The target is the SMc04008-like domain-containing protein from Pseudomonadota.

Target sequence: MSVDEKIESQVLHRLISHLQENTEVQNIDLMDLSGFCRNCIAKWYKEASLENGITIDYEKAKEFVYGMPHDEWKKKYQK

Starting minibinder sequence: QSLAGLEELRRMLRLMRFAIEIAKLVRELKELAKNSDDKEAKAAIKEGRRFVQNLPEDYDEEVEAEAEEIMRRLRELIRRFRQ

All structures and binding outcomes here are computed predictions, not experimental measurements.

## Mutant 1: E57→D

The binder's loop residue E57 forms a salt bridge with target K46, rests against target Y58 and hydrogen-bonds through its backbone to target K43. Should we expect E57→D to leave binding intact, or alter it?

Result: Predicted binding stays about the same. Aspartate keeps these contacts, and binder M16 also meets target W44. The shorter acid apparently reaches far enough, but the change is not kept.

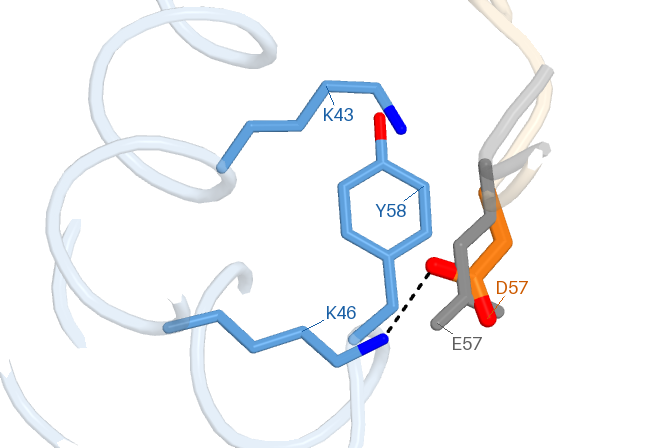
E57→D, with the old side chain in gray, the new one in orange and target K43, K46 and Y58 in blue. Each close-up shows one of several predicted models, with close polar atoms joined by dashes; the text counts only contacts that most of the models share.

## Mutant 2: R49→I

R49, in the binder's second helix, lies against target I28 and hydrogen-bonds to the backbone of target K79. How would you describe the impact of R49→I on binding?

Result: Negative, by prediction, and no reliable bound arrangement emerges. Isoleucine is shorter and its side chain cannot donate a hydrogen bond, so losing the link to K79 is a plausible cause. R49 stays.

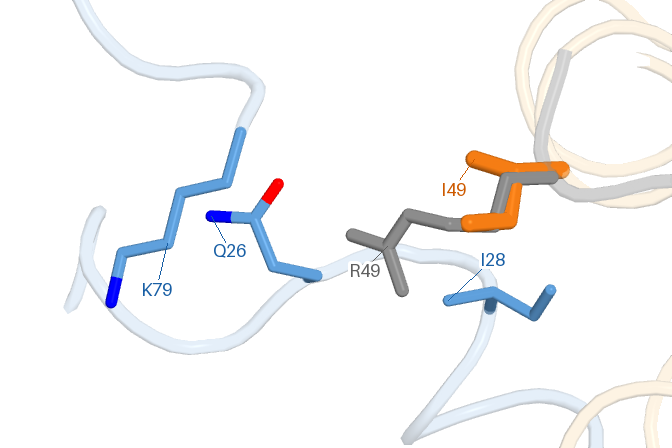
R49→I, with target Q26, I28 and K79.

## Mutant 3: Q53→L

Binder Q53, in the second helix, hydrogen-bonds to target Q26 and to the target backbone at N27, I28 and K79. It also touches target I28 and Q78, while its own backbone bonds to target N39. Would Q53→L help or hurt the interaction?

Result: It is predicted to hurt, and the binder's placement becomes uncertain. Leucine has similar bulk but no amide, which suggests that filling this space is not enough. Q53 stays.

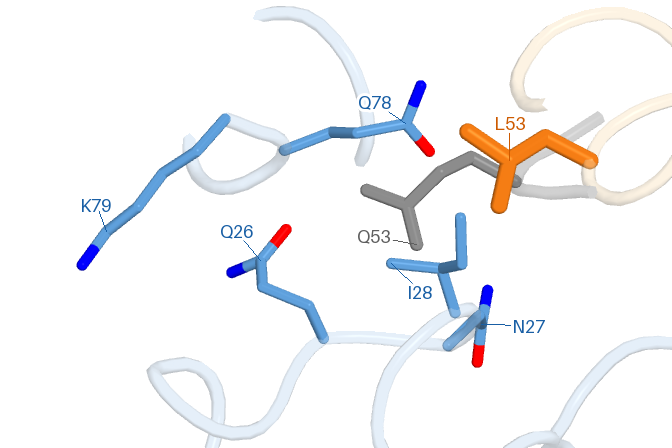
Q53→L, with target Q26, N27, I28, Q78 and K79.

## Mutant 4: A23→W

A23, in the binder's first helix, nestles against target I28, M31 and D32. Is binding worse or better with A23→W?

Result: Worse, in the prediction, with no dependable model of the complex. A tryptophan ring probably cannot fit where a methyl group sat without pushing the helix away from the target. The change is dropped.

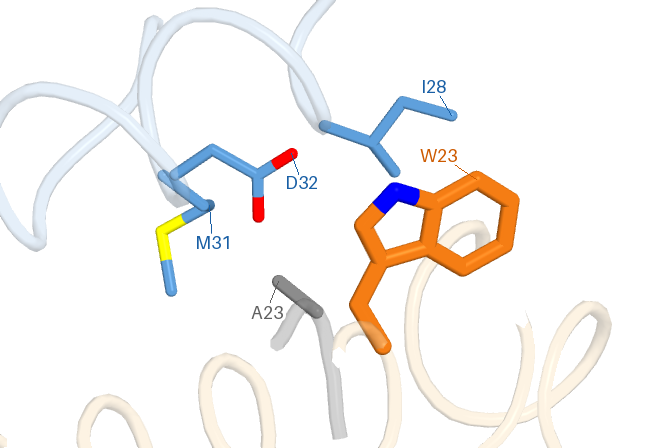
A23→W, with target I28, M31 and D32.

## Mutant 5: Q53→S

The amide of binder Q53 links target Q26 with the target backbone at N27, I28 and K79. Should we expect Q53→S to preserve binding, or alter it?

Result: Alter it, for the worse, according to the prediction. How this mutant sits on the target is unclear. Serine can form hydrogen bonds, but is probably too short to span these partners, and glutamine is retained.

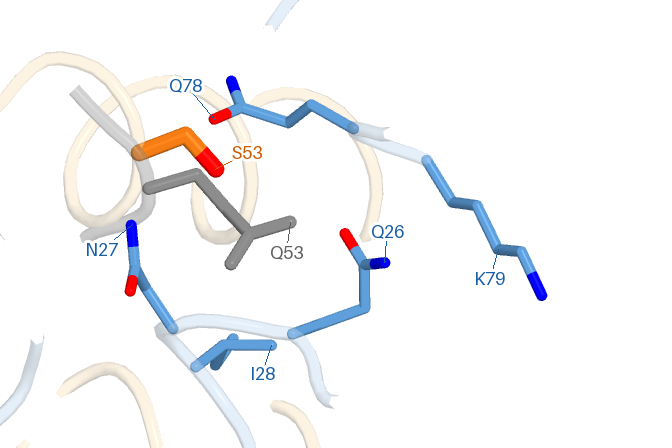
Q53→S laid onto the earlier design's pose, with target Q26, N27, I28, Q78 and K79.

## Mutant 6: Q53→D

The same binder glutamine offers both a donor and an acceptor to target Q26 and the nearby backbone. What impact would Q53→D have on binding?

Result: A negative one is predicted, again without a trustworthy bound structure. Aspartate is shorter and charged, and its side chain only accepts hydrogen bonds. Taken with leucine and serine, it suggests that the site needs both glutamine's reach and its amide. The starting design remains the best design so far.

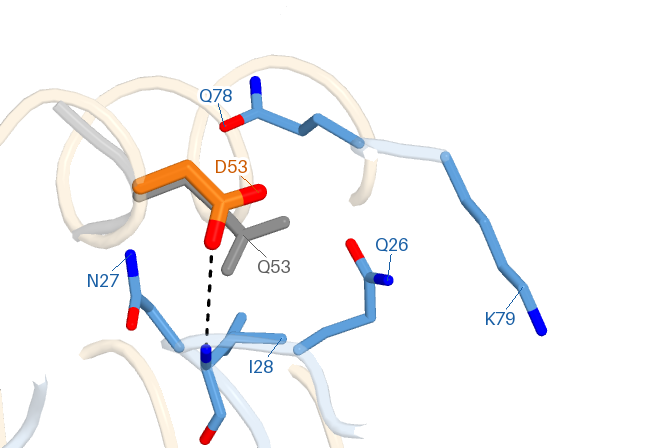
Q53→D, with target Q26, N27, I28, Q78 and K79.

## Mutant 7: A19→S

A19, in the binder's first helix, touches target M31. Would A19→S help or hurt the interaction?

Result: Neither, really, as modelled. Serine still touches M31, although the backbone bond from binder Q53 to target N39 disappears. A small side chain seems sufficient here, with no evident benefit from a hydroxyl. A19 stays.

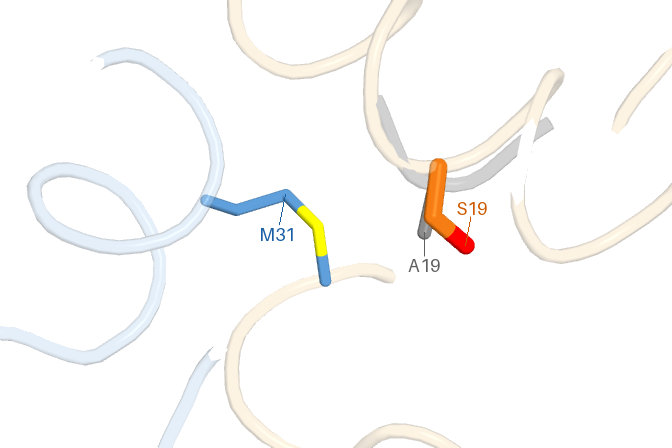
A19→S, with target M31.

## Mutant 8: I20→R

I20, in the binder's first helix, rests against target M31 and G35. Is binding worse or better with I20→R?

Result: Far better, by prediction. Arginine keeps those contacts, reaches target S34 and hydrogen-bonds to the target backbone at D32 and L33. Binder M16 also gains contact with target F36.

A target helix ends here, and such ends expose backbone carbonyls. Arginine probably caps them with its charged tip while its hydrocarbon stem does the packing that isoleucine did. This mutant becomes the best design so far, and I20→R is carried forward.

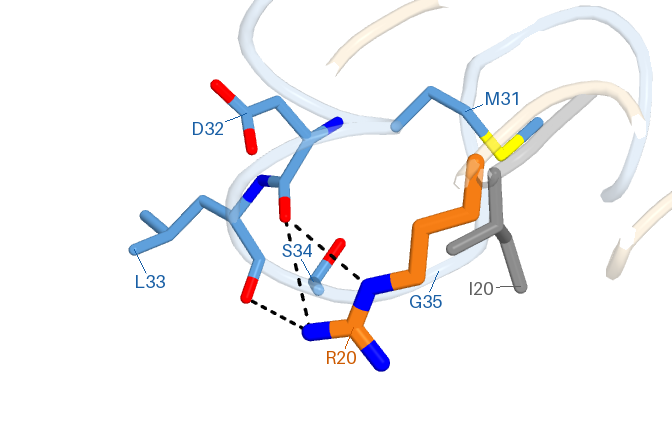
I20→R, with target M31, D32, L33, S34 and G35.

## Mutant 9: N54→Y

N54, at the end of the binder's second helix, hydrogen-bonds to target Q78. Should we expect N54→Y to leave binding intact, or alter it?

Result: Predicted binding becomes far worse. Tyrosine bonds through its backbone to target N39, but the Q78 bond is gone. Binder Q53 loses its bonds to target Q26 and N27, and binder M16 leaves target F36. The large ring may shift the binder enough to disturb neighbouring contacts. N54 stays.

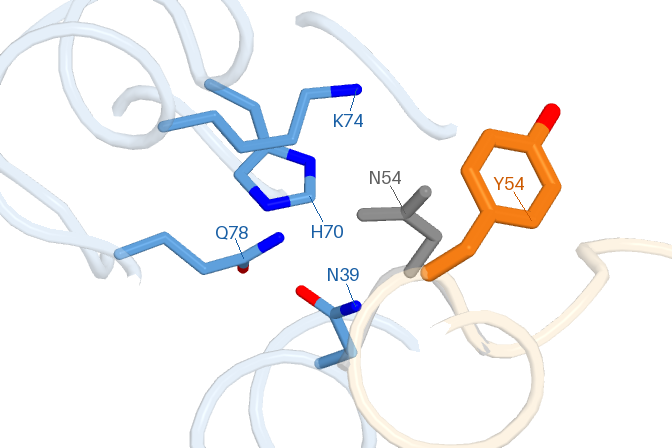
N54→Y, with target N39, H70, K74 and Q78.

## Mutant 10: E57→D

With R20 now in the binder, its E57 still pairs with target K46, touches target Y58 and bonds through its backbone to target K43. How would you describe the impact of E57→D in this setting?

Result: Negligible, as computed. Aspartate again preserves these contacts, so the length of the acid seems to matter little. The best design so far keeps E57.

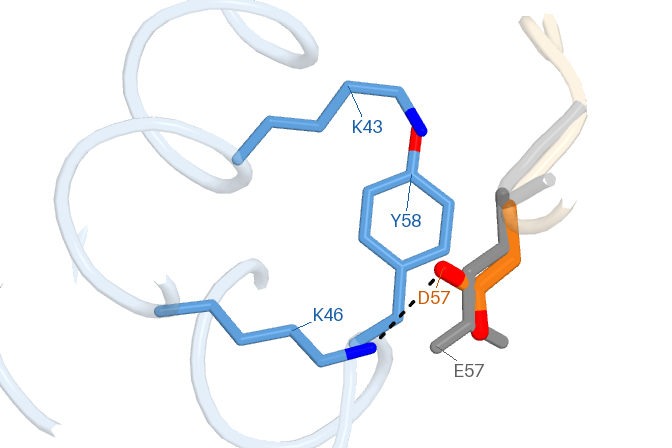
E57→D, with target K43, K46 and Y58.

## Mutant 11: V26→L

V26, in the binder's first helix, sits against target I28. Would V26→L help or hurt the interaction?

Result: It is predicted to hurt a great deal. Leucine still touches I28, but binder A23 no longer does. Binder M12 loses contact with target W44, and binder Q53 loses its bond to target Q26, while binder N54 gains one to target K74. These scattered effects suggest that the longer side chain tilts a closely fitted helix. V26 stays.

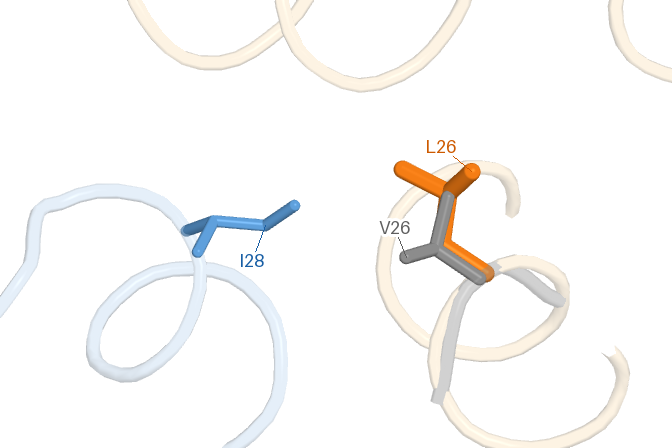
V26→L, with target I28.

## Mutant 12: A23→M

The methyl group of binder A23 lies among target I28, M31 and D32. Is binding worse or better with A23→M?

Result: Far worse, in the prediction, and the binder cannot be placed with confidence. Flexible methionine and rigid tryptophan both fare poorly here, pointing to a simple lack of room. Alanine is retained.

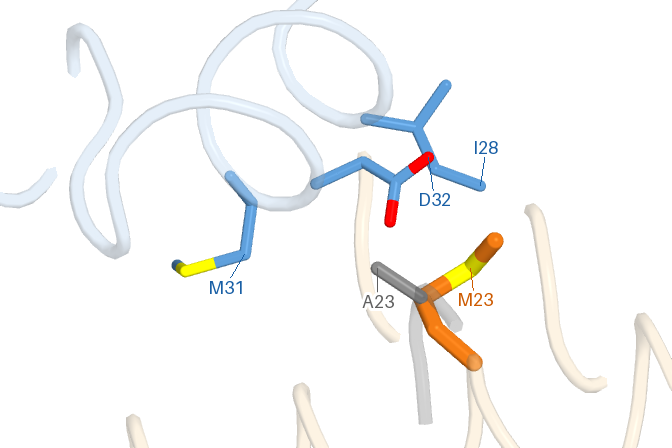
A23→M, with target I28, M31 and D32.

## Mutant 13: E57→Y

Binder E57 offers its charge to target K46, alongside its contacts with target K43 and Y58. Should we expect E57→Y to leave binding intact, or alter it?

Result: Leave it about intact, as modelled. The salt bridge goes, but tyrosine lies against K43, K46 and Y58 and keeps the backbone bond to K43. Nearby, a backbone bond to target N39 passes from binder Q53 to binder L55. New packing may offset the lost charge pair, or that pair may contribute little. The change is not kept.

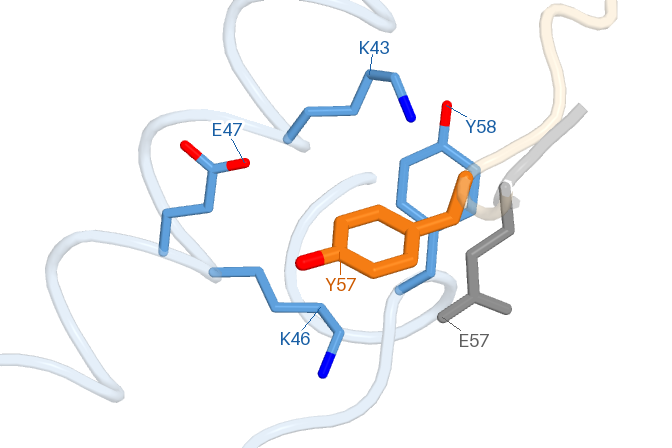
E57→Y, with target K43, K46, E47 and Y58.

## Mutant 14: L55→H

The binder's loop residue L55 fits against target N39 and K43, and its backbone hydrogen-bonds to target Y58. What impact would L55→H have on binding?

Result: A negative one, by prediction. Histidine only grazes the surrounding target residues. Binder Y59 picks up contact with target K43, but binder E57 loses its backbone bond there, and binder M12 and Q53 part from target W44 and Q26, respectively. The flat, polar ring probably seats the loop less well than leucine, which stays.

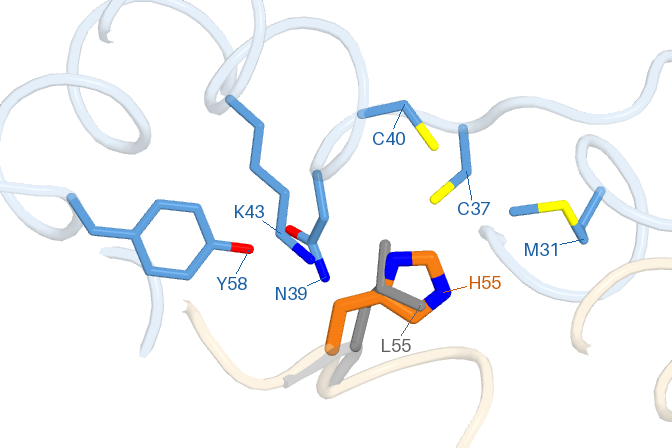
L55→H, with target M31, C37, N39, C40, K43 and Y58.

## Mutant 15: R49→Y

Binder R49 runs along target I28 and bonds to the backbone of target K79. Would R49→Y help or hurt the interaction?

Result: It is expected to hurt. Tyrosine maintains contact with I28 but lacks the K79 bond. Together with the isoleucine mutant, this suggests that packing alone cannot replace arginine's long hydrogen-bonding reach. The change is dropped.

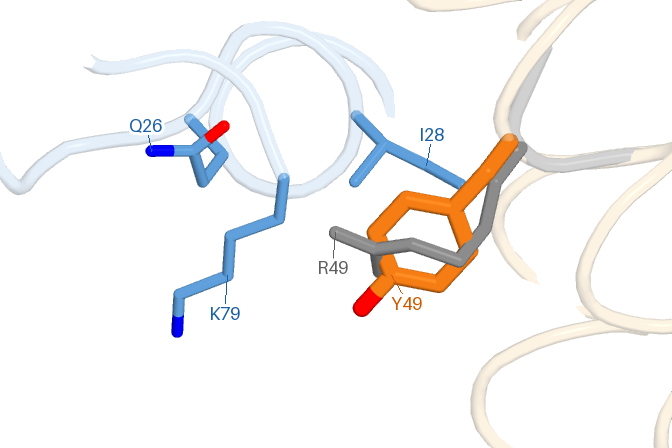
R49→Y, with target Q26, I28 and K79.

## Mutant 16: E8→R

E8, early in the binder's first helix, has no consistent contact with the target. Is binding worse or better with E8→R?

Result: Better, as computed. Arginine forms a salt bridge with target E47, so reversing the charge probably turns a mild repulsion into an attraction. The gain comes even though binder Q53 loses its bond to target Q26. The best design so far now carries E8→R/I20→R.

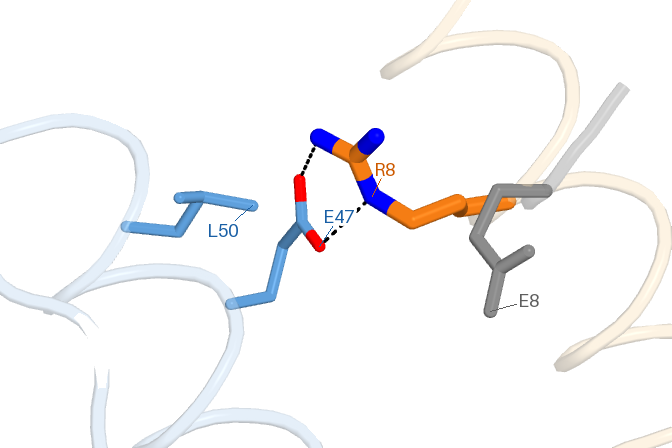
E8→R, with target E47 and L50.

## Mutant 17: L9→R

L9, also in the binder's first helix, makes no lasting contact with the target. Should we expect L9→R to leave binding intact, or alter it?

Result: Alter it, for the better, according to the prediction. Arginine does not settle on the target either, although the bond from binder Q53 to target Q26 returns. Direct contacts do not explain the gain, which may be indirect. The change is kept.

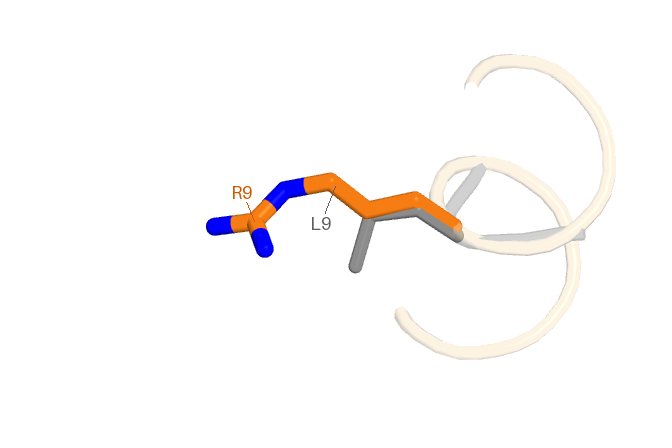
L9→R, with no target residue close enough to be drawn.

## What this target wants from a binder

The best design overall carries E8→R/L9→R/I20→R. It is predicted to bind far better than the starting design, and its interface is modelled with confidence.

Final sequence: QSLAGLERRRRMLRLMRFAREIAKLVRELKELAKNSDDKEAKAAIKEGRRFVQNLPEDYDEEVEAEAEEIMRRLRELIRRFRQ

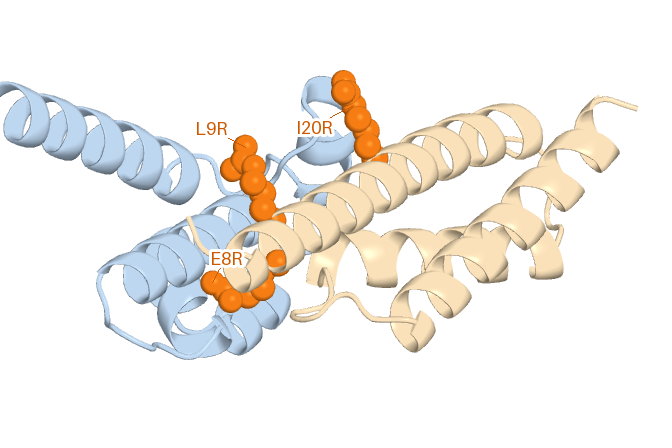
The whole final complex, with the target in pale blue, the binder in pale orange and the side chains of E8→R/L9→R/I20→R as orange spheres.

The predictions favor a close fit around target I28 and M31, supplied by binder A19, A23, V26 and V52. Position 23 should stay small and position 26 prefers valine to leucine, while position 19 tolerates serine. Binder M12 and M16 extend the packing toward target F36, C40, K43 and W44, and binder R27 pairs with target D32, although these positions, like V52, are not varied here.

They also favor long polar side chains that reach the target's backbone: binder R20 at the helix end near target D32 and L33, binder R49 at target K79, and binder Q53 between target N27, I28 and K79. Next along the binder, asparagine suits position 54 and leucine suits position 55. Position 57 accepts glutamate, aspartate or tyrosine, each keeping the backbone bond to target K43. At the binder's edge, arginine is favored at position 8, opposite target E47, and for less clear reasons at position 9.

In the binder, the predictions argue against added bulk at positions 23, 26 and 54, histidine at 55, and replacements at 49 or 53 that give up hydrogen bonds to the target's backbone.